User: How can a helical minibinder cover a surface where nonpolar side chains lie among charged ones, without leaving those charges poorly paired? The target is an SGNH domain-containing protein from Desulfobacterales.

Target: MKLPDLSGLTREILEKRRLACLAISEKAVREHPREFHEIKRLLNYVLSNPIDIDRYFCTACTLAKLLDHMGKGTLFYHYYYENIHPNQFGRARYFRFMCRDLLEQINDLNQWRASRCKLVLIK

Starting binder: GKSLLEEIEEFWAEEKKKVIKEKKKDYLKKVANGDDTPETKEAYLASLKKFKKAAKESQKEIKEILSN

Expert: It needs both snug packing and suitable polar partners. All structures and binding effects here are computed predictions, not experimental findings. Each mutant is compared with the template, the best design so far, and mutations always belong to the binder.

User: What does L4A+F11L+L66G do? L4 touches target E35 and L66, F11 target C61 and K65, and binder L66 target R34 and E38.

Expert: Computed binding goes down sharply, and no reliable pose emerges. Shrinking three nonpolar side chains together probably removes too much packing.

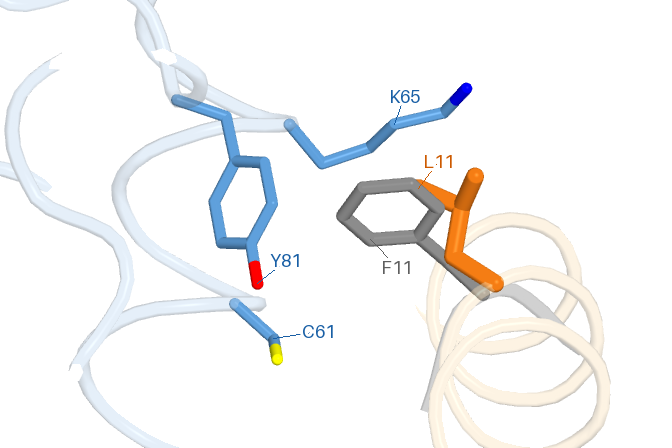
F11L overlaid on the template's pose near target C61 and K65, with the old side chain gray, the new orange and target residues blue. Throughout, dashed lines are the polar contacts of just the one model drawn; some don't hold up in repeat predictions, and the text doesn't count them.

User: And I8D+E15M+S58V? I8 meets target T62 and K65, E15 target F57 and C61, and S58 hydrogen-bonds to the target backbone at R55 and C58.

Expert: It comes out far behind in the prediction, with no dependable placement. Burying a carboxylate and removing a bonding hydroxyl could both contribute.

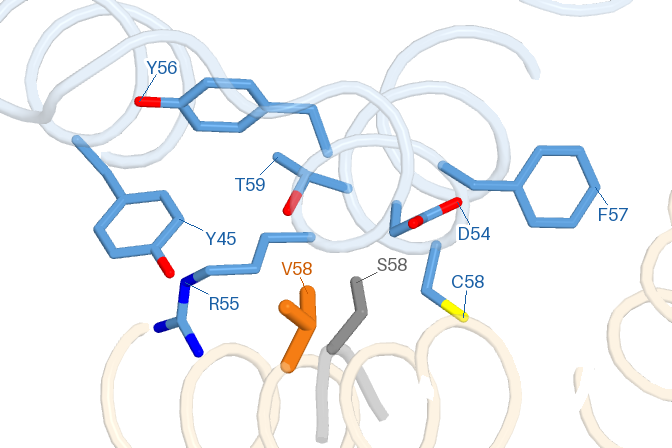
S58V beside target R55 and C58.

User: What about E7P+E15N+V19L? E7 hydrogen-bonds to target H69, while E15 and V19 lie against target F57.

Expert: The predicted effect is strongly negative. N15 adds a hydrogen bond to target H85 and L19 retains target F57, but P7 has no stable partner. Proline, lacking an amide hydrogen, may disrupt the first helix.

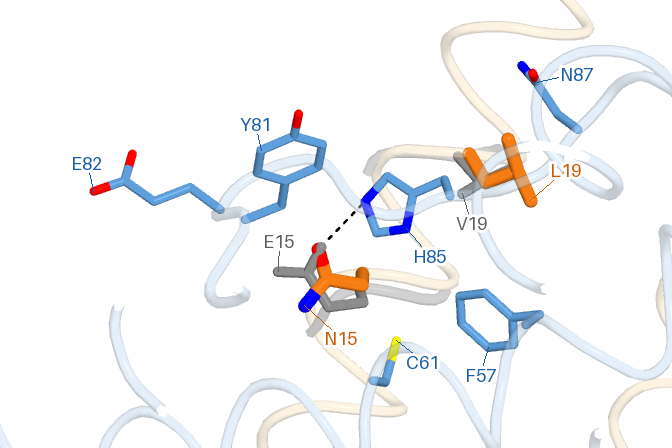
E15N+V19L near target F57, C61 and H85.

User: How does E7R+F11Y+L66Q fare? The old residues touch target H69, C61 and E38, respectively.

Expert: Computed binding drops steeply, leaving the pose uncertain. Arginine may be repelled by target K65, and glutamine may pack less well than leucine.

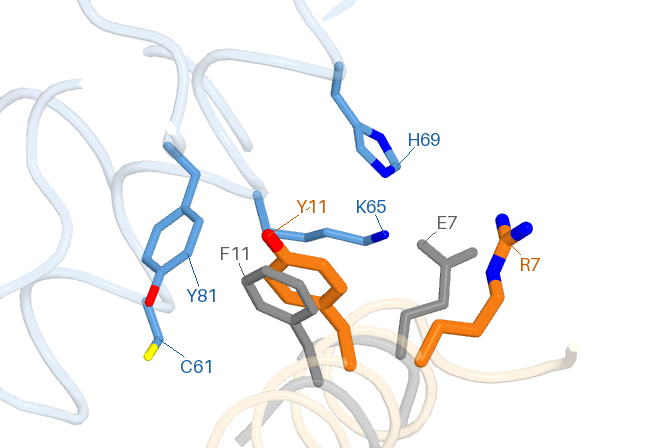
E7R+F11Y overlaid on the template's pose near target C61, K65 and H69.

User: Consider W12L+F51H+N68D. W12 hydrogen-bonds to target T62 and the C58 backbone, F51 rests on target F57, and N68 grazes target R41.

Expert: This mutant comes out behind in the prediction. L12 touches target C58 and C61 without those hydrogen bonds, and H51 keeps target F57. Binder D68 approaches the like-charged target E38, and binder E57 loses its salt bridge to target R55, so poorer polar pairing is a plausible cause.

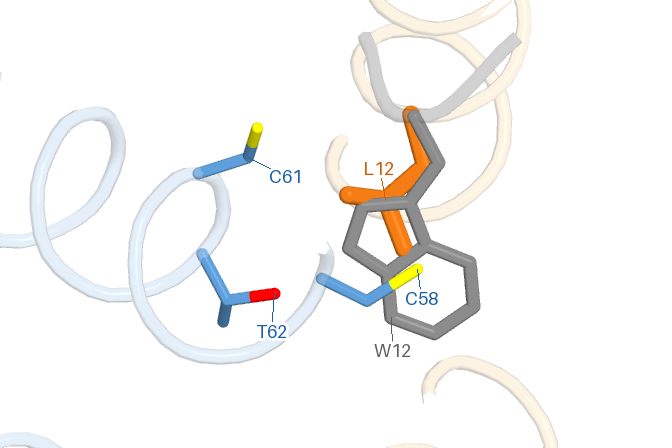
W12L beside target C58, C61 and T62.

User: What happens with K16Y+K50H+E57D? K16 contacts target F57, K50 brushes target D52 and D54, and E57 forms a salt bridge with target R55.

Expert: Computed binding goes up, and this becomes the template. H50 hydrogen-bonds to target D52 and sits against D54. Y16 keeps target F57, while D57 touches target R55 without the bridge. Histidine's fit to the acidic patch may help, though no mutation is isolated.

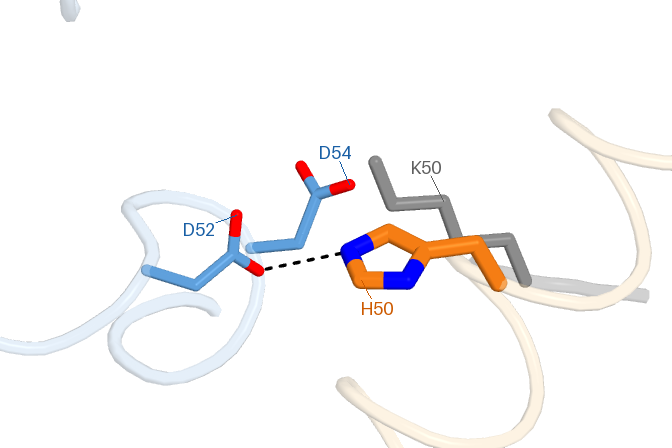
K50H beside target D52 and D54.

User: And E7N+Y16E+F51W? E7 now skims target K65, Y16 meets target F57, and F51 meets target D54 and F57.

Expert: The prediction puts it far behind. E16 and W51 keep those partners, but N7 has none, and binder H50 loses its bond to target D52. Extra charge and bulk near the acidic patch may disturb the fit.

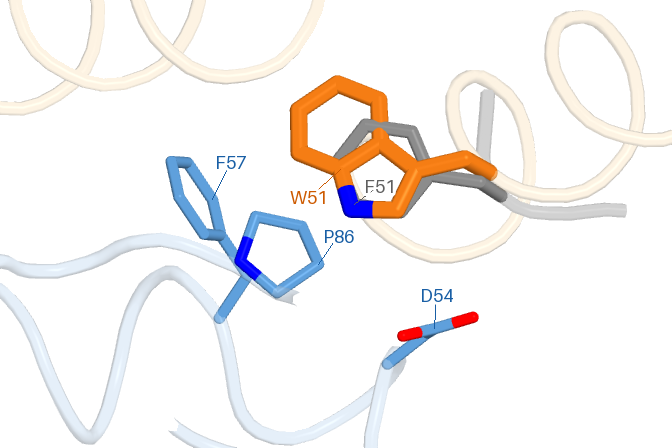
F51W near target D54, F57 and P86.

User: What of I8E+F11Y+E61D? I8 and F11 flank target K65, while E61 bonds to target Y45 and R55.

Expert: There is a large negative predicted effect, and the binder shifts. Y11 loses steady contact, E8 nears target D68, and D61 pairs with target R41 but approaches E38. Repulsion between carboxylates probably contributes.

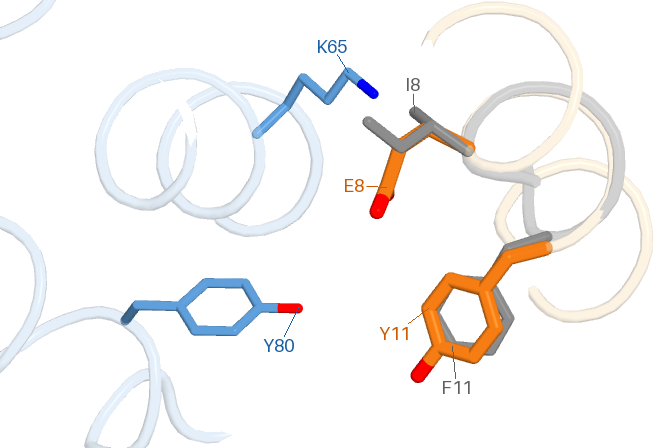
I8E+F11Y near target K65 and Y80, with the template overlaid on the new pose.

User: How about W12F+A55S+D57E? W12 bonds to target C58 and T62, A55 touches target F57, and D57 target R55.

Expert: Computed binding falls a long way. In a shifted pose, E57 regains its bridge to target R55, S55 only grazes target C58, and F12 rests on target C61. Phenylalanine lacks the indole NH, which may help hold the binder in register.

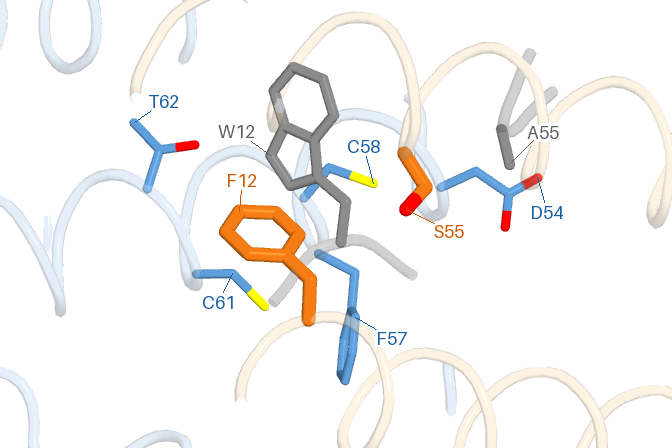
W12F+A55S near target F57, C58, C61 and T62.

User: What does W12H+E15Q+A54S give? Besides W12's bonds, this involves E15 against target F57 and C61, and A54 against target D54 and R55.

Expert: It lands far behind in the prediction. H12 preserves both hydrogen bonds and Q15 adds target P86, but binder S54 and S58 no longer pack against target R55. Those two bonds alone seem insufficient; ring size or the lost packing may matter.

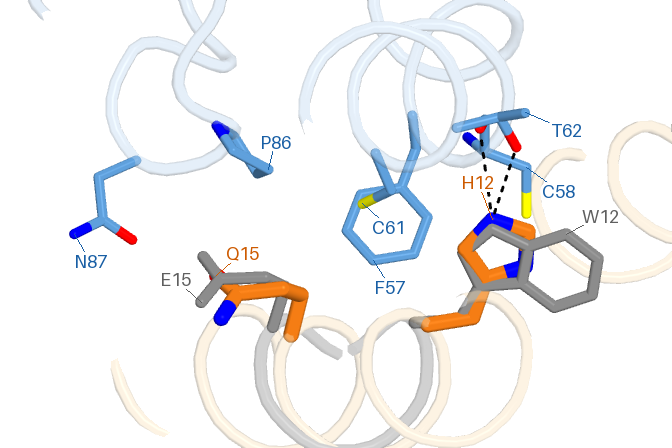
W12H+E15Q near target C58, T62 and P86.

User: And E7D+V19I+S58A? E7 and V19 lightly touch target K65 and F57, respectively, and S58 bonds to the target backbone at R55, F57 and C58.

Expert: The predicted effect is heavily negative. D7 gains a salt bridge to target K65 and I19 packs against target F57, but A58 merely touches target C58. Losing serine's hydroxyl plausibly outweighs the gains.

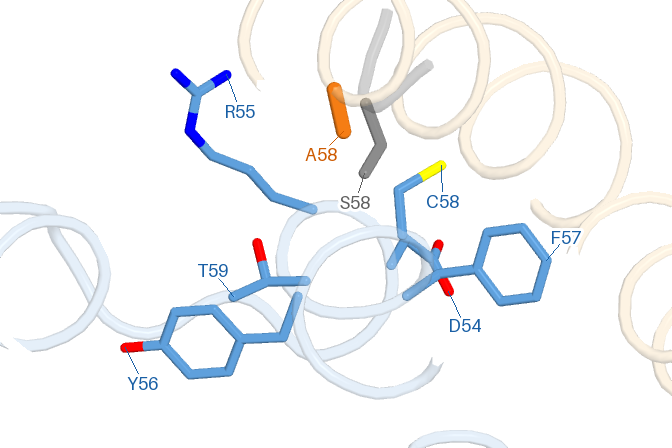
S58A beside target R55, F57 and C58.

User: What about L4K+Y16R+D57F? L4 lies against target E35 and H69, Y16 against target F57, and D57 against target R55.

Expert: Computed binding goes far down, without a trustworthy pose. The added positive charge may suit the target's basic residues poorly, but no contacts confirm that.

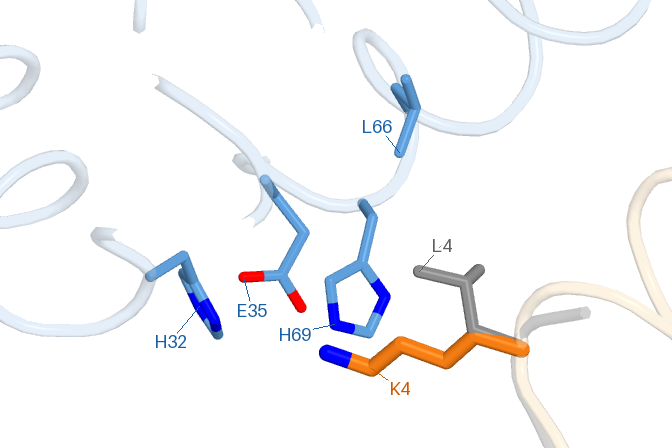
L4K overlaid on the template's pose near target E35 and H69.

User: How does F11L+Y16F+F51Y do? F11 touches target C61, K65 and H85, Y16 target F57, and F51 target D54 and F57.

Expert: It comes out ahead in the prediction and becomes the template. L11 keeps target K65, F16 has no steady partner, and Y51 retains both contacts. Binder L4 and E7 now settle against target K65, with E7 forming a salt bridge. The first helix may be seated better, though the credit cannot be divided.

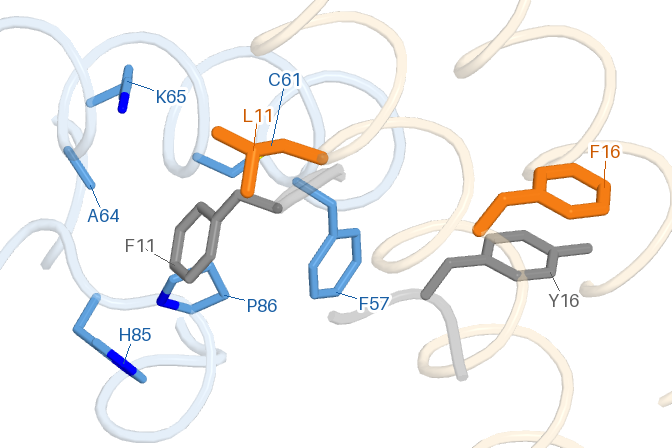
F11L+Y16F near target F57, C61 and K65.

User: Consider E15M+Y51N+A55V. E15 meets target F57 and P86, Y51 target D54 and F57, and A55 skims target D54 and C58.

Expert: Computed binding goes down. M15 moves to target C61, N51 hydrogen-bonds to target D54, and V55 remains marginal. Positions 15 and 51 both leave target F57, suggesting that covering this ring matters.

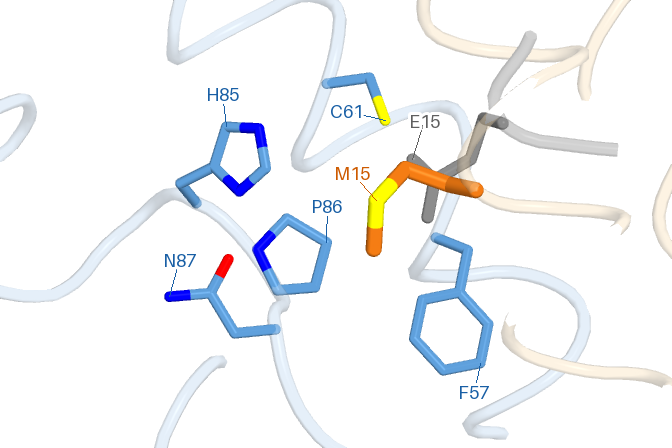
E15M near target F57, C61 and P86.

User: And L11F+W12N+E15Q? L11 contacts target K65, W12 target C58 and T62, and E15 target F57 and P86.

Expert: A strongly negative effect is predicted, with no settled pose. Both phenylalanine at 11 and tryptophan at 12 belong to the earlier templates, so suspicion falls more on losing the large indole, or on Q15.

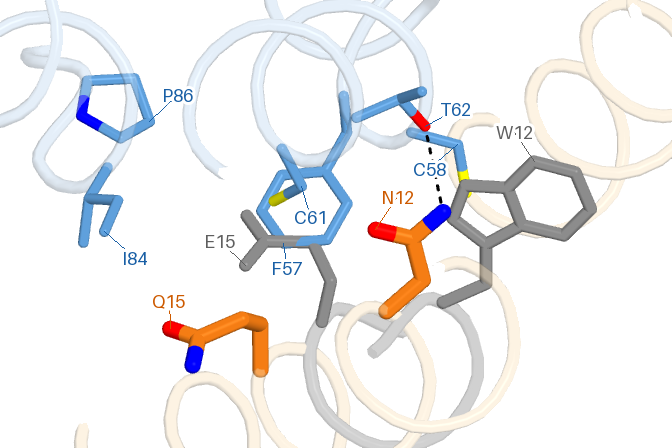
W12N+E15Q near target F57, C58 and T62.

User: What follows from L4I+K18P+A54L? L4 touches target K65, K18 brushes target N87, and A54 sits against target D54 and R55.

Expert: The mutant falls far behind in the prediction and cannot be placed reliably. Proline may break the first helix, and leucine may crowd a space that fits alanine.

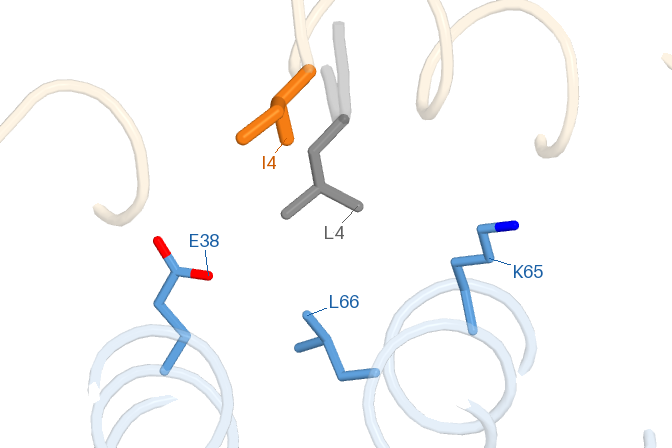
L4I overlaid on the template's pose near target K65 and L66.

User: How about I8V+K18F+D57Q? I8 meets target T62 and K65, while K18 and D57 only graze target N87 and R55, respectively.

Expert: The predicted effect is negative. V8 keeps both partners, F18 finds no stable one, and Q57 stays peripheral. Binder L4 slips from target K65 to target L66. Valine may fill its space less well, but the contacts give no clear explanation.

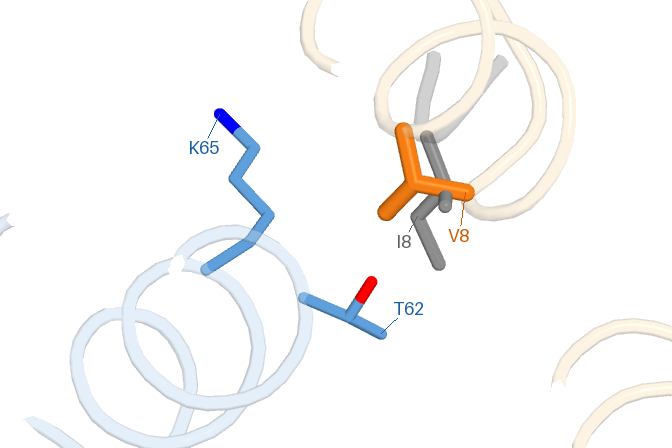
I8V beside target T62 and K65.

User: What does L4F+E7L+Y51D do? L4 and E7 engage target K65, the latter through a salt bridge, and Y51 covers target D54 and F57.

Expert: Computed binding goes down greatly, and the pose is unresolved. Leucine cannot form the bridge, and aspartate probably trades aromatic packing for repulsion from target D54.

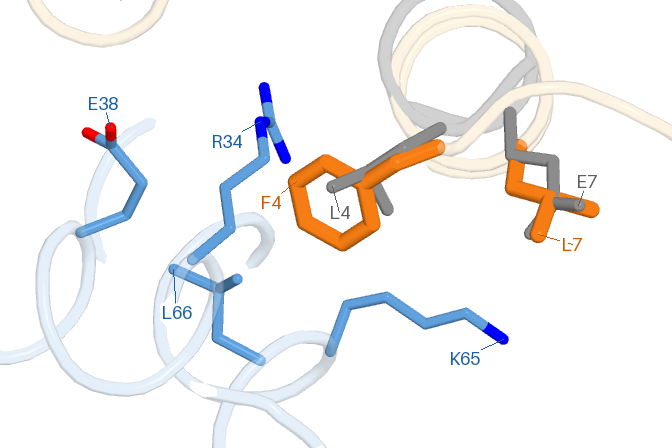
L4F+E7L near target E38, K65 and L66.

User: Which design is best overall, and what does this target want?

Expert: The best carries F11L+K16F+K50H+F51Y+E57D and comes out far ahead of the start in the prediction, with a confidently modelled interface.

Final binder: GKSLLEEIEELWAEEFKKVIKEKKKDYLKKVANGDDTPETKEAYLASLKHYKKAAKDSQKEIKEILSN

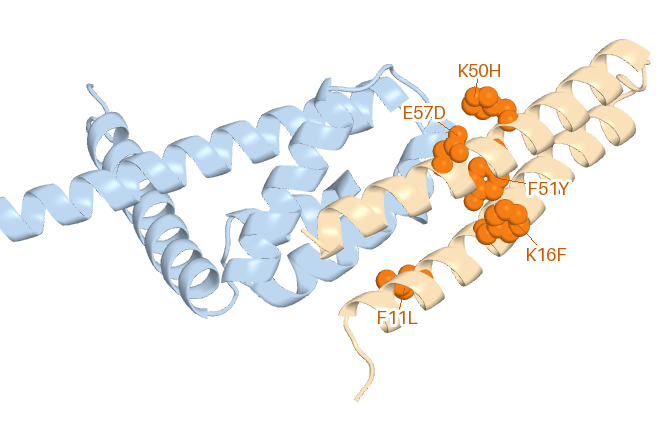
The final complex, with the target pale blue, the binder pale orange and side chains that differ from the start as orange spheres.

Because mutations come in groups, preferences at single positions are inferences. On the first helix, the predictions favor aliphatic L4, I8 and L11 with acidic E7 around target K65, and W12, combining bulk with a hydrogen-bond donor, at target C58 and T62. Binder E15, V19 and aromatic Y51 cover target F57, while binder K23 pairs with target D54.

On the second helix, they favor H50 bonding to target D52 and D54, small A54 and S58 against target R55, and E61 reaching target Y45 and R55. Nonpolar binder I62, I65 and L66 extend the packing toward target L42 and E38.

They disfavor prolines within the first helix, acids at binder positions 8 and 51, smaller replacements for W12, and losing the hydroxyl of S58. An added salt bridge or hydrogen bond does not reliably offset a disturbed fit elsewhere.